Changes to an antibody Fv directed at a bacterial antitoxin

Target, a bacterial antitoxin: MDSYKKIIKIDSSKRFGKPCIRDTRISVYDVLAWLAKDMSKEKIIEDFPELTEEDIKACLSFAADREHNIRVA

Starting Fv, numbered sequentially along each chain: VH: QVQLVQSGAEVQKPGASVKVSCKASGYTFTKSYVNWVRQATGQGLEWMGWMHPKRGMTGYAQKFQGRVTLTRNTSISTAYMELTSLRSEDTAVYYCATELPVKGVDRLAFDYWGQGTLVTVSS VL: DIQLTQSPSSLSASVGDSVTITCRASQGIDSNLAWYQQRPGKVPEVLIYAASTLQSGVPSRFSGSGSGTDFTLTISSLQPEDVATYYCQKLGGYVFTFGQGTRLEIK

Here is the predicted structure of the unmutated complex.
Amino acid sequence: MDSYKKIIKIDSSKRFGKPCIRDTRISVYDVLAWLAKDMSKEKIIEDFPELTEEDIKACLSFAADREHNIRVA
Amino acid sequence: QVQLVQSGAEVQKPGASVKVSCKASGYTFTKSYVNWVRQATGQGLEWMGWMHPKRGMTGYAQKFQGRVTLTRNTSISTAYMELTSLRSEDTAVYYCATELPVKGVDRLAFDYWGQGTLVTVSS
Amino acid sequence: DIQLTQSPSSLSASVGDSVTITCRASQGIDSNLAWYQQRPGKVPEVLIYAASTLQSGVPSRFSGSGSGTDFTLTISSLQPEDVATYYCQKLGGYVFTFGQGTRLEIK
Repeated sequence: MDSYKKIIKIDSSKRFGKPCIRDTRISVYDVLAWLAKDMSKEKIIEDFPELTEEDIKACLSFAADREHNIRVA
Repeated sequence: QVQLVQSGAEVQKPGASVKVSCKASGYTFTKSYVNWVRQATGQGLEWMGWMHPKRGMTGYAQKFQGRVTLTRNTSISTAYMELTSLRSEDTAVYYCATELPVKGVDRLAFDYWGQGTLVTVSS
Repeated sequence: DIQLTQSPSSLSASVGDSVTITCRASQGIDSNLAWYQQRPGKVPEVLIYAASTLQSGVPSRFSGSGSGTDFTLTISSLQPEDVATYYCQKLGGYVFTFGQGTRLEIK
């Protein structure tokens, strides 16, 4: 499932390569940390209206894809 | 009506610190980024950093990294900018500005600006 | 940090003229560019956002264009009240740099 590639961007030149959501200042890691602290998707979007459900799914898909690649290696 | 009201003018000596406040009203403070911008007399606009009030996330211009700290108190809808190790070239008007959220869009511009706070650093 | 360079630094033009101000980014920024007007003694006000979208209430003689690294602000049929300094600003990503400004005077 590669739909996250249209949403998750890595700016290799300036931002230390952090994977960020579109052109926002919110990283995949921010979203994963919020989810790990039991924030719901609905609460995250309520607090950060620039995010959509698709954005949150993209963060999870990105993380899942990275985990798969690590295990294969 | 969106309003950003800043604290009054400050005079400081070199080496000191200053903390400027920006009280927000007319929108949900915790859902909108606050930016800080300064302008020395007769000079251009210089972006200093952004802060998101919900969790206190910040990003700073490289020039100010290590000297500026952006904070907030959500219970009184107030953002703060603290600048340390002041020098005469820090003399400027300091503005807060907000980016009102649009669902699914991060920001489009700094929509509303505070009135500005003159900080004078006299040697 | 991405740098924005405006050209010219200042210009003088007559009422009725069409003027163009350019803003060049050191790296591609897609359409994440806003233009501001700052009249003497006033706070900045948004003219254009997303490179080309006119802010509500701004006269249609203002227009913006460009994407990537090269952007323009055009003022057609210049009016006396357009005396101001104009700034471009990069939005998007982590850092929101302003251009150095372009001062416009009416001769």

All structures and effects below come from computer prediction, and none has been confirmed by experiment.

Step 1. Scoring of VH R55S + VH R107N + VL G93S against the target places it below the starting design, the first baseline. Originally, VH Arg55 rests on target Trp34 and Phe48, VH Arg107 lies near the like-charged target Arg25, and VL Gly93 forms a backbone hydrogen bond with target Asp23. The variant cannot be placed reliably, and the three effects cannot be separated.

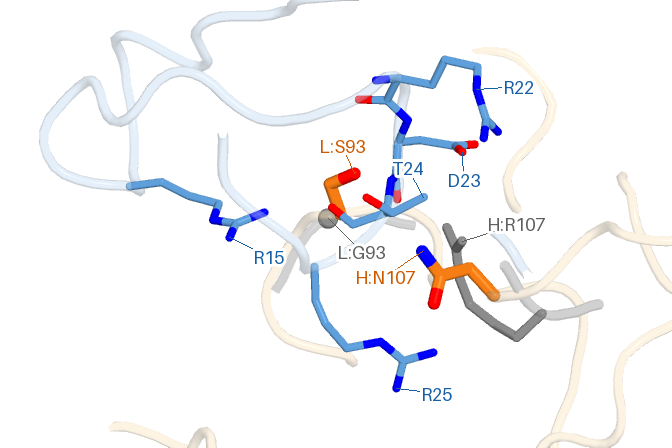
VL G93S and VH R107N laid onto the baseline pose near target Arg22, Asp23 and Arg25, with old side chains gray, new ones orange and target residues blue. These views use one predicted model apiece and draw its polar contacts as dashes; the text follows the consensus of the predictions, so the two can differ.

Step 2. The predicted grip of VH Y33R + VH P101R + VH R107E is far looser than before. In the baseline, VH Tyr33 lies against target Arg25 and hydrogen-bonds to target Glu50, while VH Pro101 meets target Pro49. No dependable pose emerges. Placing arginine beside target Arg25 may cost more than reversing the VH Arg107 charge could return.

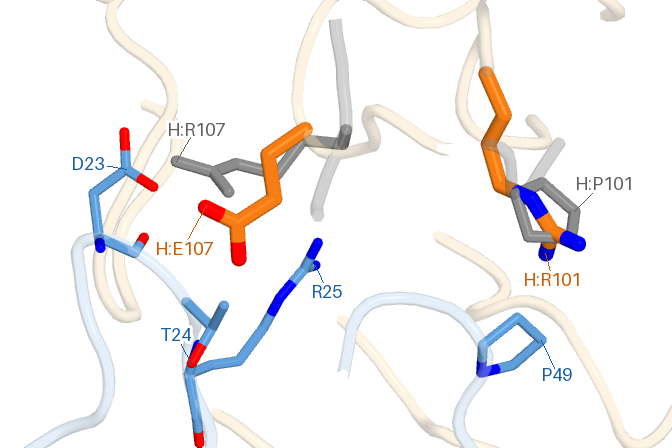
VH R107E and VH P101R laid onto the baseline pose near target Asp23, Arg25 and Pro49.

Step 3. In the VH D106S variant, modelled recognition of the target is better. VH Asp106, in CDR-H3, forms a salt bridge with target Arg25 but also sits near target Glu50, another acid. Serine gives up both interactions, keeps contact with target Thr24 and adds target Asp23. Relief of repulsion probably outweighs the lost bridge, especially as VH Glu99 also pairs with that arginine. This becomes the baseline.

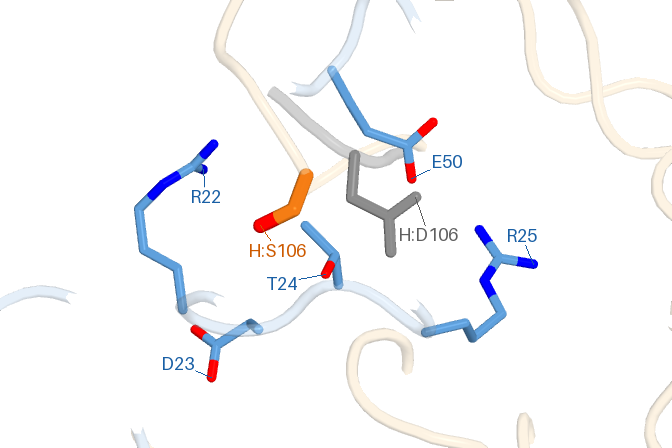
VH D106S with target Asp23, Thr24, Arg25 and Glu50.

Step 4. VL G93Q has essentially no effect on predicted binding. Glutamine at this CDR-L3 position packs against target Cys20 and Asp23 and hydrogen-bonds to the backbone of target Arg22, but glycine's backbone bond with target Asp23 disappears. The exchange appears to be even, and glycine stays.

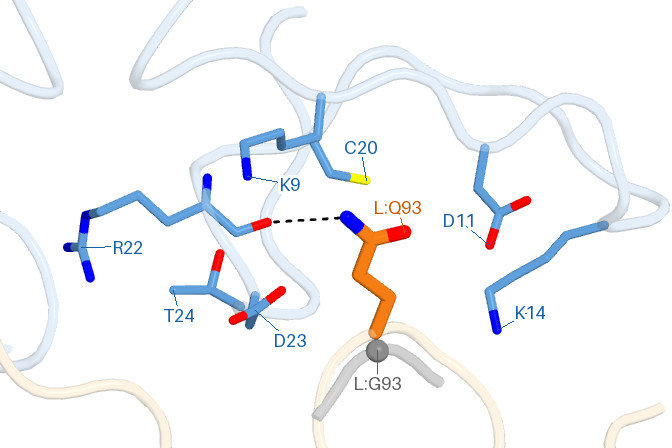
VL G93Q with target Cys20, Arg22 and Asp23.

Step 5. Scoring places VH W50E far below the baseline. VH Trp50, in CDR-H2, lies against target Arg25, and the glutamate variant has no trustworthy pose. Although an acid could pair with arginine, this site seems to need the broad aromatic face, which can offer both packing and cation–π attraction.

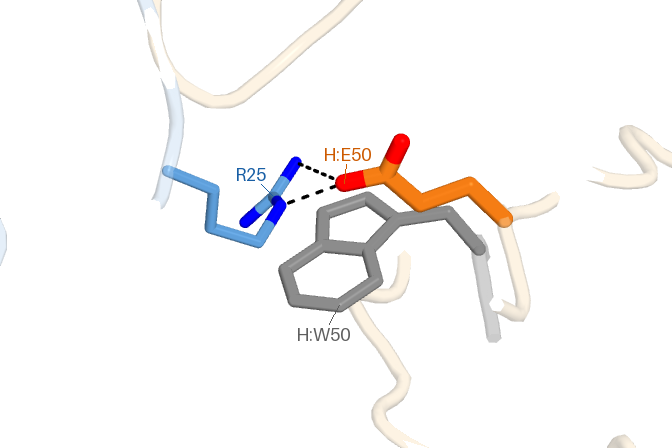
VH W50E with target Arg25.

Step 6. The modelled grip of VH T30P + VL G92S + VL G93P is much looser than before. VH Thr30 only grazes target Asp47, as VL Gly92 does target Asp23, whereas VL Gly93 bonds to the latter through its backbone. The variant's position is uncertain. Proline restricts the backbone and lacks an amide hydrogen, so distorted loops are plausible, though no single change is implicated.

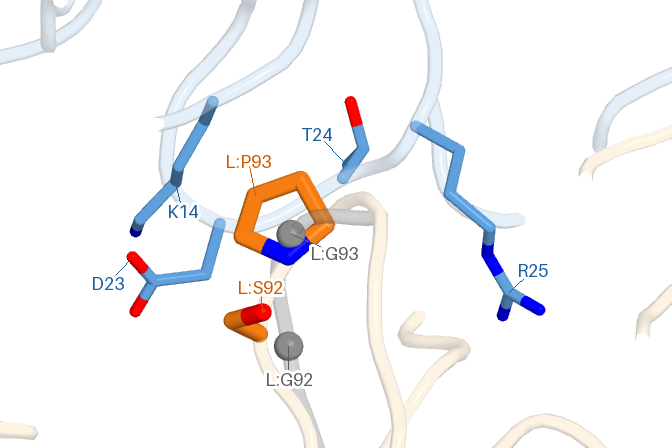
VL G93P and VL G92S laid onto the baseline pose near target Asp23, Thr24 and Arg25.

Step 7. With VH Y33F + VH P101S + VH G104S, predicted recognition is far poorer. All three original residues engage one short stretch of the target: VH Tyr33 hydrogen-bonds to Glu50, VH Pro101 rests on Pro49, and VH Gly104 bonds to the Pro49 backbone. No reliable pose remains, perhaps because several holds on that stretch are disturbed together.

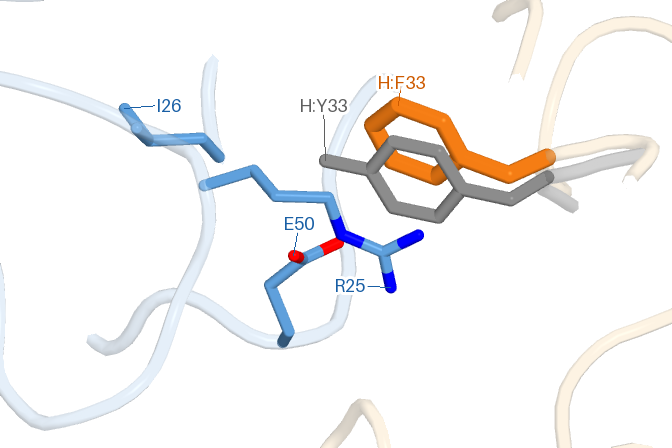
VH Y33F laid onto the baseline pose near target Arg25, Ile26 and Glu50.

Step 8. VH M57N weakens predicted binding. VH Met57, in CDR-H2, lies against target Phe48, and with asparagine the complex cannot be modelled with confidence. A short polar amide is probably a poor substitute for a flexible, nonpolar side chain next to an aromatic ring.

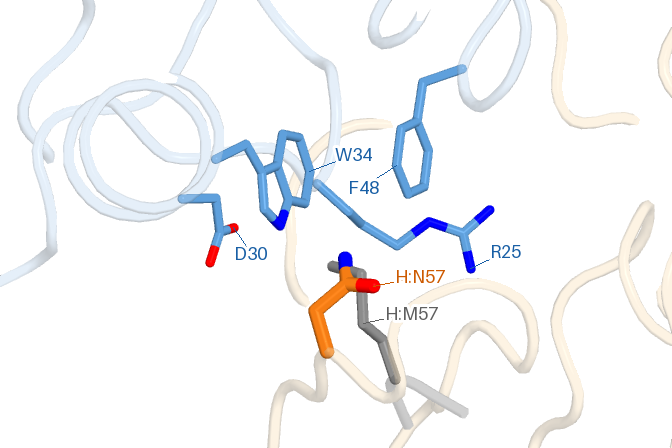
VH M57N with target Trp34 and Phe48.

Step 9. Scoring of VH V105G places it about level with the baseline. Valine and glycine alike only brush target Glu50, so this CDR-H3 side chain seems to contribute little. VH Arg55 gains contact with target Phe48 without evident benefit, and valine is retained.

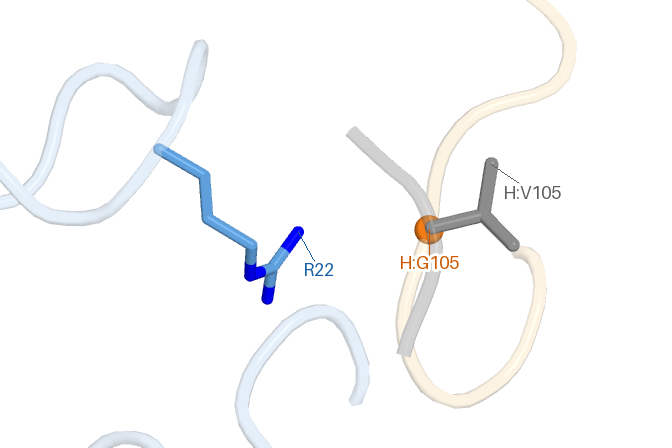
VH V105G with target Arg22.

Step 10. The computed grip of VH P53I is far tighter than before. Neither proline nor isoleucine at this CDR-H2 position makes steady contact with the target, but the neighboring contacts change. VH His52 gains a hydrogen bond to the backbone of target Asp47, VH Arg55 moves from target Trp34 to Phe48, and VH Lys31 leaves target Glu46. Replacing the constrained proline may let the loop settle more favorably. The variant becomes the baseline.

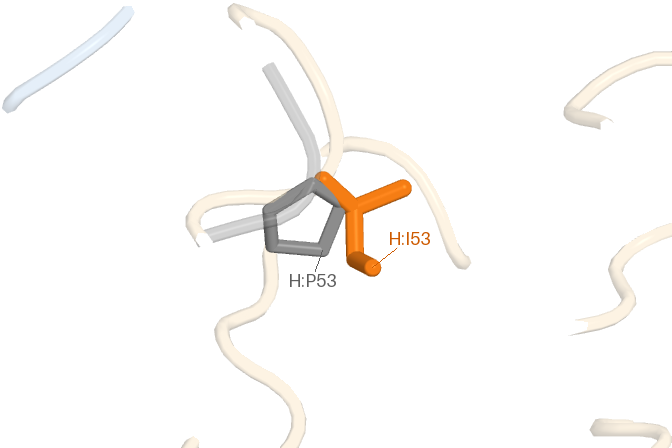
VH P53I, with no target residue close enough to be drawn.

Step 11. In the VH W50A + VH H52M + VL F96Q variant, modelled recognition is far poorer, and no pose is dependable. The changes remove two rings that contact target Arg25, VH Trp50 and VL Phe96, along with the histidine that meets target Asp47 and Phe48. The result agrees with step 5 on the value of tryptophan, without isolating it.

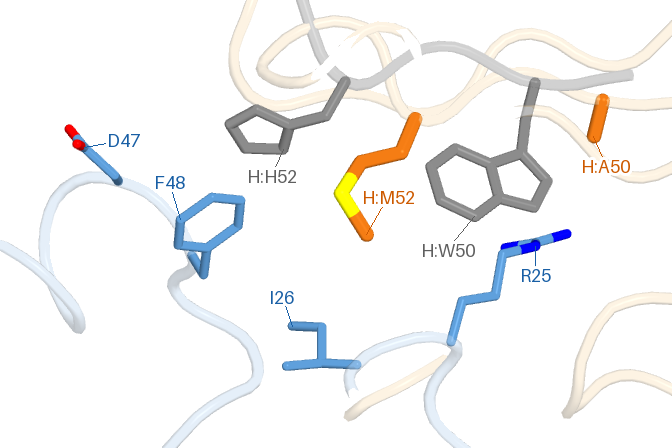
VH H52M and VH W50A with target Arg25, Asp47 and Phe48.

Step 12. VL G93N leaves predicted binding about the same. Asparagine preserves the backbone hydrogen bond with target Asp23 and adds packing against that residue. As with glutamine, an amide side chain fits but brings no clear advantage, so the baseline stands.

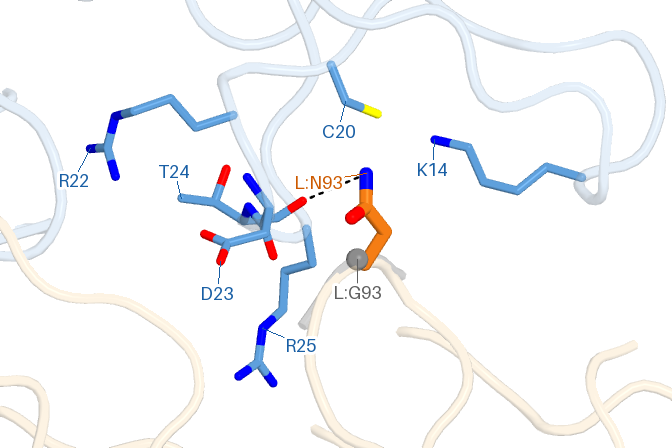
VL G93N with target Cys20, Arg22 and Asp23.

Step 13. Scoring of VH Y33F alone places it far below the baseline. Phenylalanine at this CDR-H1 position still lies against target Arg25, but loses both the hydrogen bond and the packing with target Glu50. The pose shifts, separating VH Pro101 from target Pro49 and VH Ser106 from target Asp23. Since only a hydroxyl is removed, its bond probably helps hold the wider interface in place, and its loss may also account for step 7.

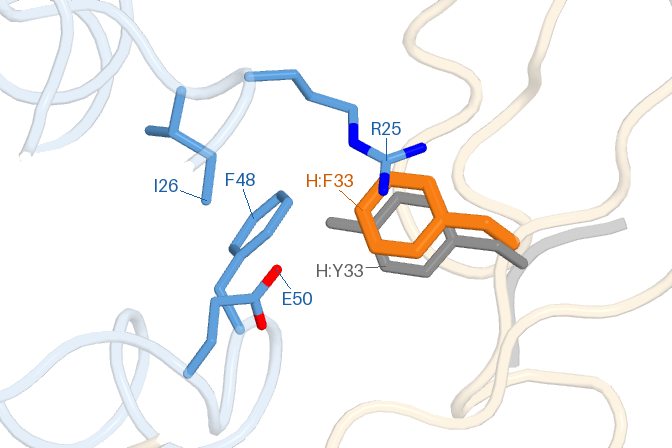
VH Y33F with target Arg25, Phe48 and Glu50.

Step 14. The predicted grip of VH L100F + VH P101I + VL G93S is tighter than before. VH Ile101 keeps proline's contact with target Pro49 and extends to target Glu50, against which VH Tyr33 stops packing, though its hydrogen bond survives. VL Ser93 trades the backbone bond with target Asp23 for contact with target Cys20, and VL Gln27 gains a hydrogen bond to target Ser13. VH position 100 makes no steady target contact either way. Broader packing may explain the gain, but no change can be credited alone. All three enter the baseline.

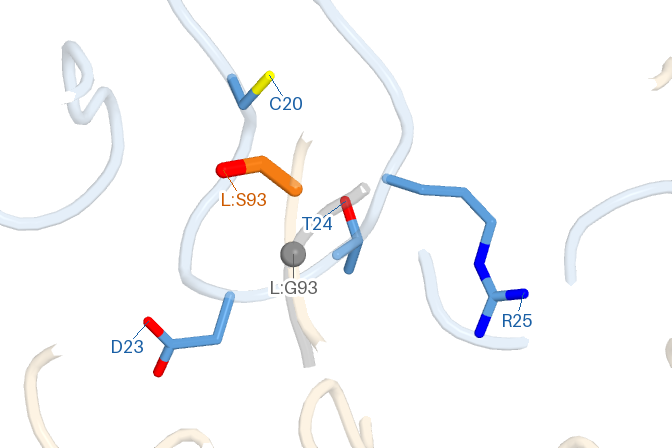
VL G93S with target Cys20, Asp23 and Thr24.

Step 15. In the VH R107K variant, modelled recognition is essentially intact. VH Arg107 by now forms a salt bridge with target Asp23 while lying near the like-charged target Lys9. Lysine engages neither steadily, so the lost attraction and relieved repulsion may cancel. Arginine is kept.

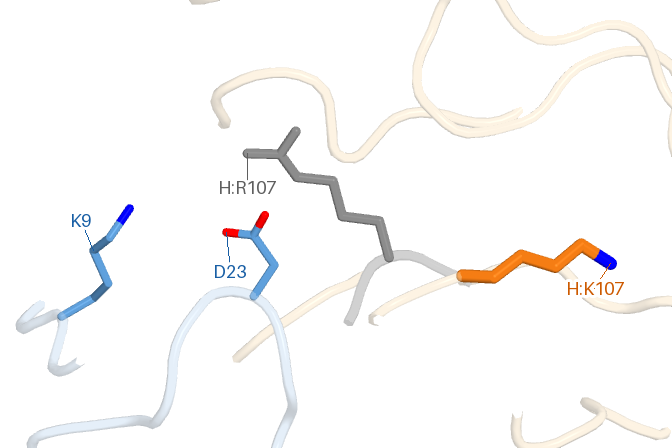
VH R107K with target Lys9 and Asp23.

Step 16. VH G104L greatly weakens predicted binding. Leucine retains the backbone bond with target Pro49 and reaches target Thr52, but loses glycine's backbone bond to target Arg22. VH Ser106 also loses its hydrogen bond to that arginine and its contact with target Asp23, and VH Ile101 leaves target Glu50. New packing, of VH Lys103 on target Pro49 and VL Tyr94 on target Cys20, does not compensate. The added bulk probably forces CDR-H3 out of its close fit.

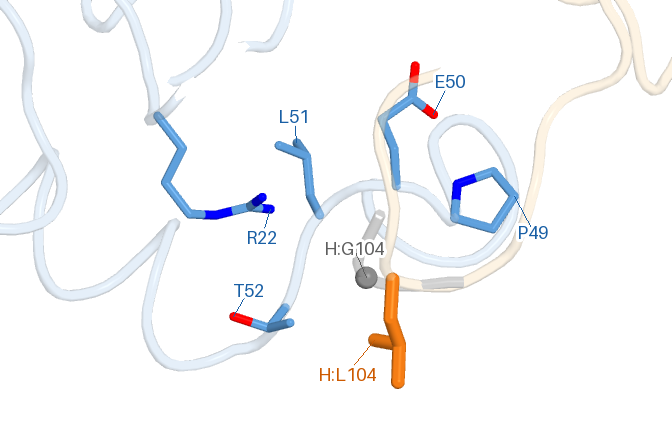
VH G104L with target Arg22, Pro49, Glu50 and Thr52.

Step 17. Scoring puts VH W50R + VL Y94R + VL F96Y far below the baseline. Beforehand, VL Tyr94 rests on target Asp11 and hydrogen-bonds to the backbone of target Lys18, while VH Trp50 and VL Phe96 contact target Arg25. The variant has no convincing pose. Replacing tryptophan with a positive charge beside that arginine is a plausible cause, although the other changes may contribute.

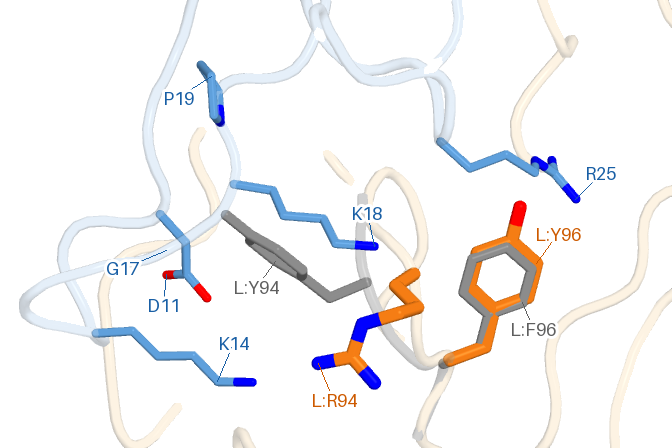
VL Y94R and VL F96Y laid onto the baseline pose near target Asp11, Lys18 and Arg25.

Step 18. The computed grip of VH S106D, which restores the starting residue, is far looser than before. Serine hydrogen-bonds to target Arg22 and packs against it and target Asp23. Aspartate keeps only the Asp23 contact and does not recover its salt bridge with target Arg25, while VL Ser93 loses target Cys20. Together with step 3, this suggests that a neutral hydroxyl suits the site better than a carboxylate near the target's own acids.

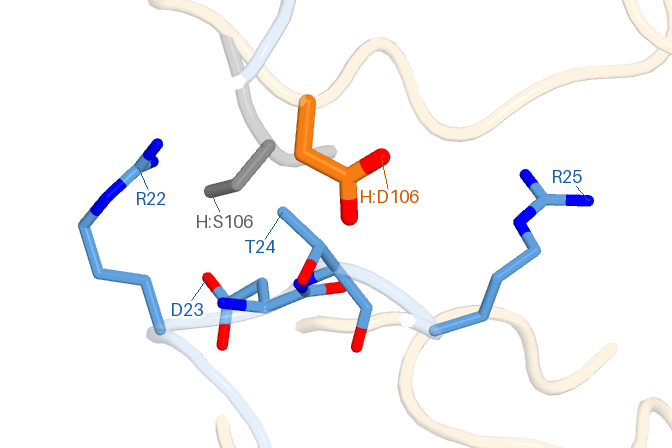
VH S106D with target Arg22, Asp23 and Arg25.

The best design is that of step 14, carrying VH P53I + VH L100F + VH P101I + VH D106S + VL G93S. Its predicted binding is far better than at the start, and its interface is modelled with moderate confidence.

Final Fv: VH: QVQLVQSGAEVQKPGASVKVSCKASGYTFTKSYVNWVRQATGQGLEWMGWMHIKRGMTGYAQKFQGRVTLTRNTSISTAYMELTSLRSEDTAVYYCATEFIVKGVSRLAFDYWGQGTLVTVSS VL: DIQLTQSPSSLSASVGDSVTITCRASQGIDSNLAWYQQRPGKVPEVLIYAASTLQSGVPSRFSGSGSGTDFTLTISSLQPEDVATYYCQKLGSYVFTFGQGTRLEIK

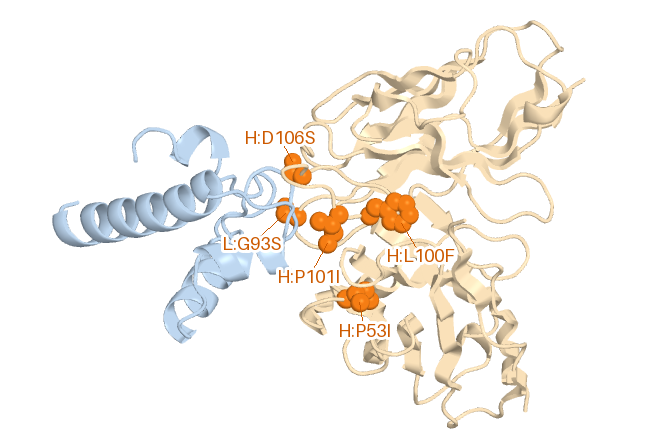
The final complex, with the target pale blue, the binder pale orange and side chains that differ from the start as orange spheres.

The predictions favor surrounding target Arg25 with aromatic rings, from VH Tyr33, VH Trp50 and VL Phe96, with VH Glu99 supplying the countercharge. Target Glu50 calls for the hydroxyl of VH Tyr33. In CDR-H3, glycine at VH 104 and small, neutral serine at VH 106 suit target Arg22, Asp23 and Pro49, while nonpolar proline or isoleucine at VH 101 covers that target proline. Target Trp34 and Phe48 favor a nonpolar partner such as VH Met57. Target Asp47 is held by VH His52, Lys54 and Arg55, and isoleucine is preferred to proline at VH 53, apparently for loop shape. VL 93, VH 105 and VH 107 tolerate the single changes tried.

The predictions argue against replacing VH Trp50, removing the VH Tyr33 hydroxyl, or placing a short polar residue at VH 57, bulk at VH 104 or an acid at VH 106.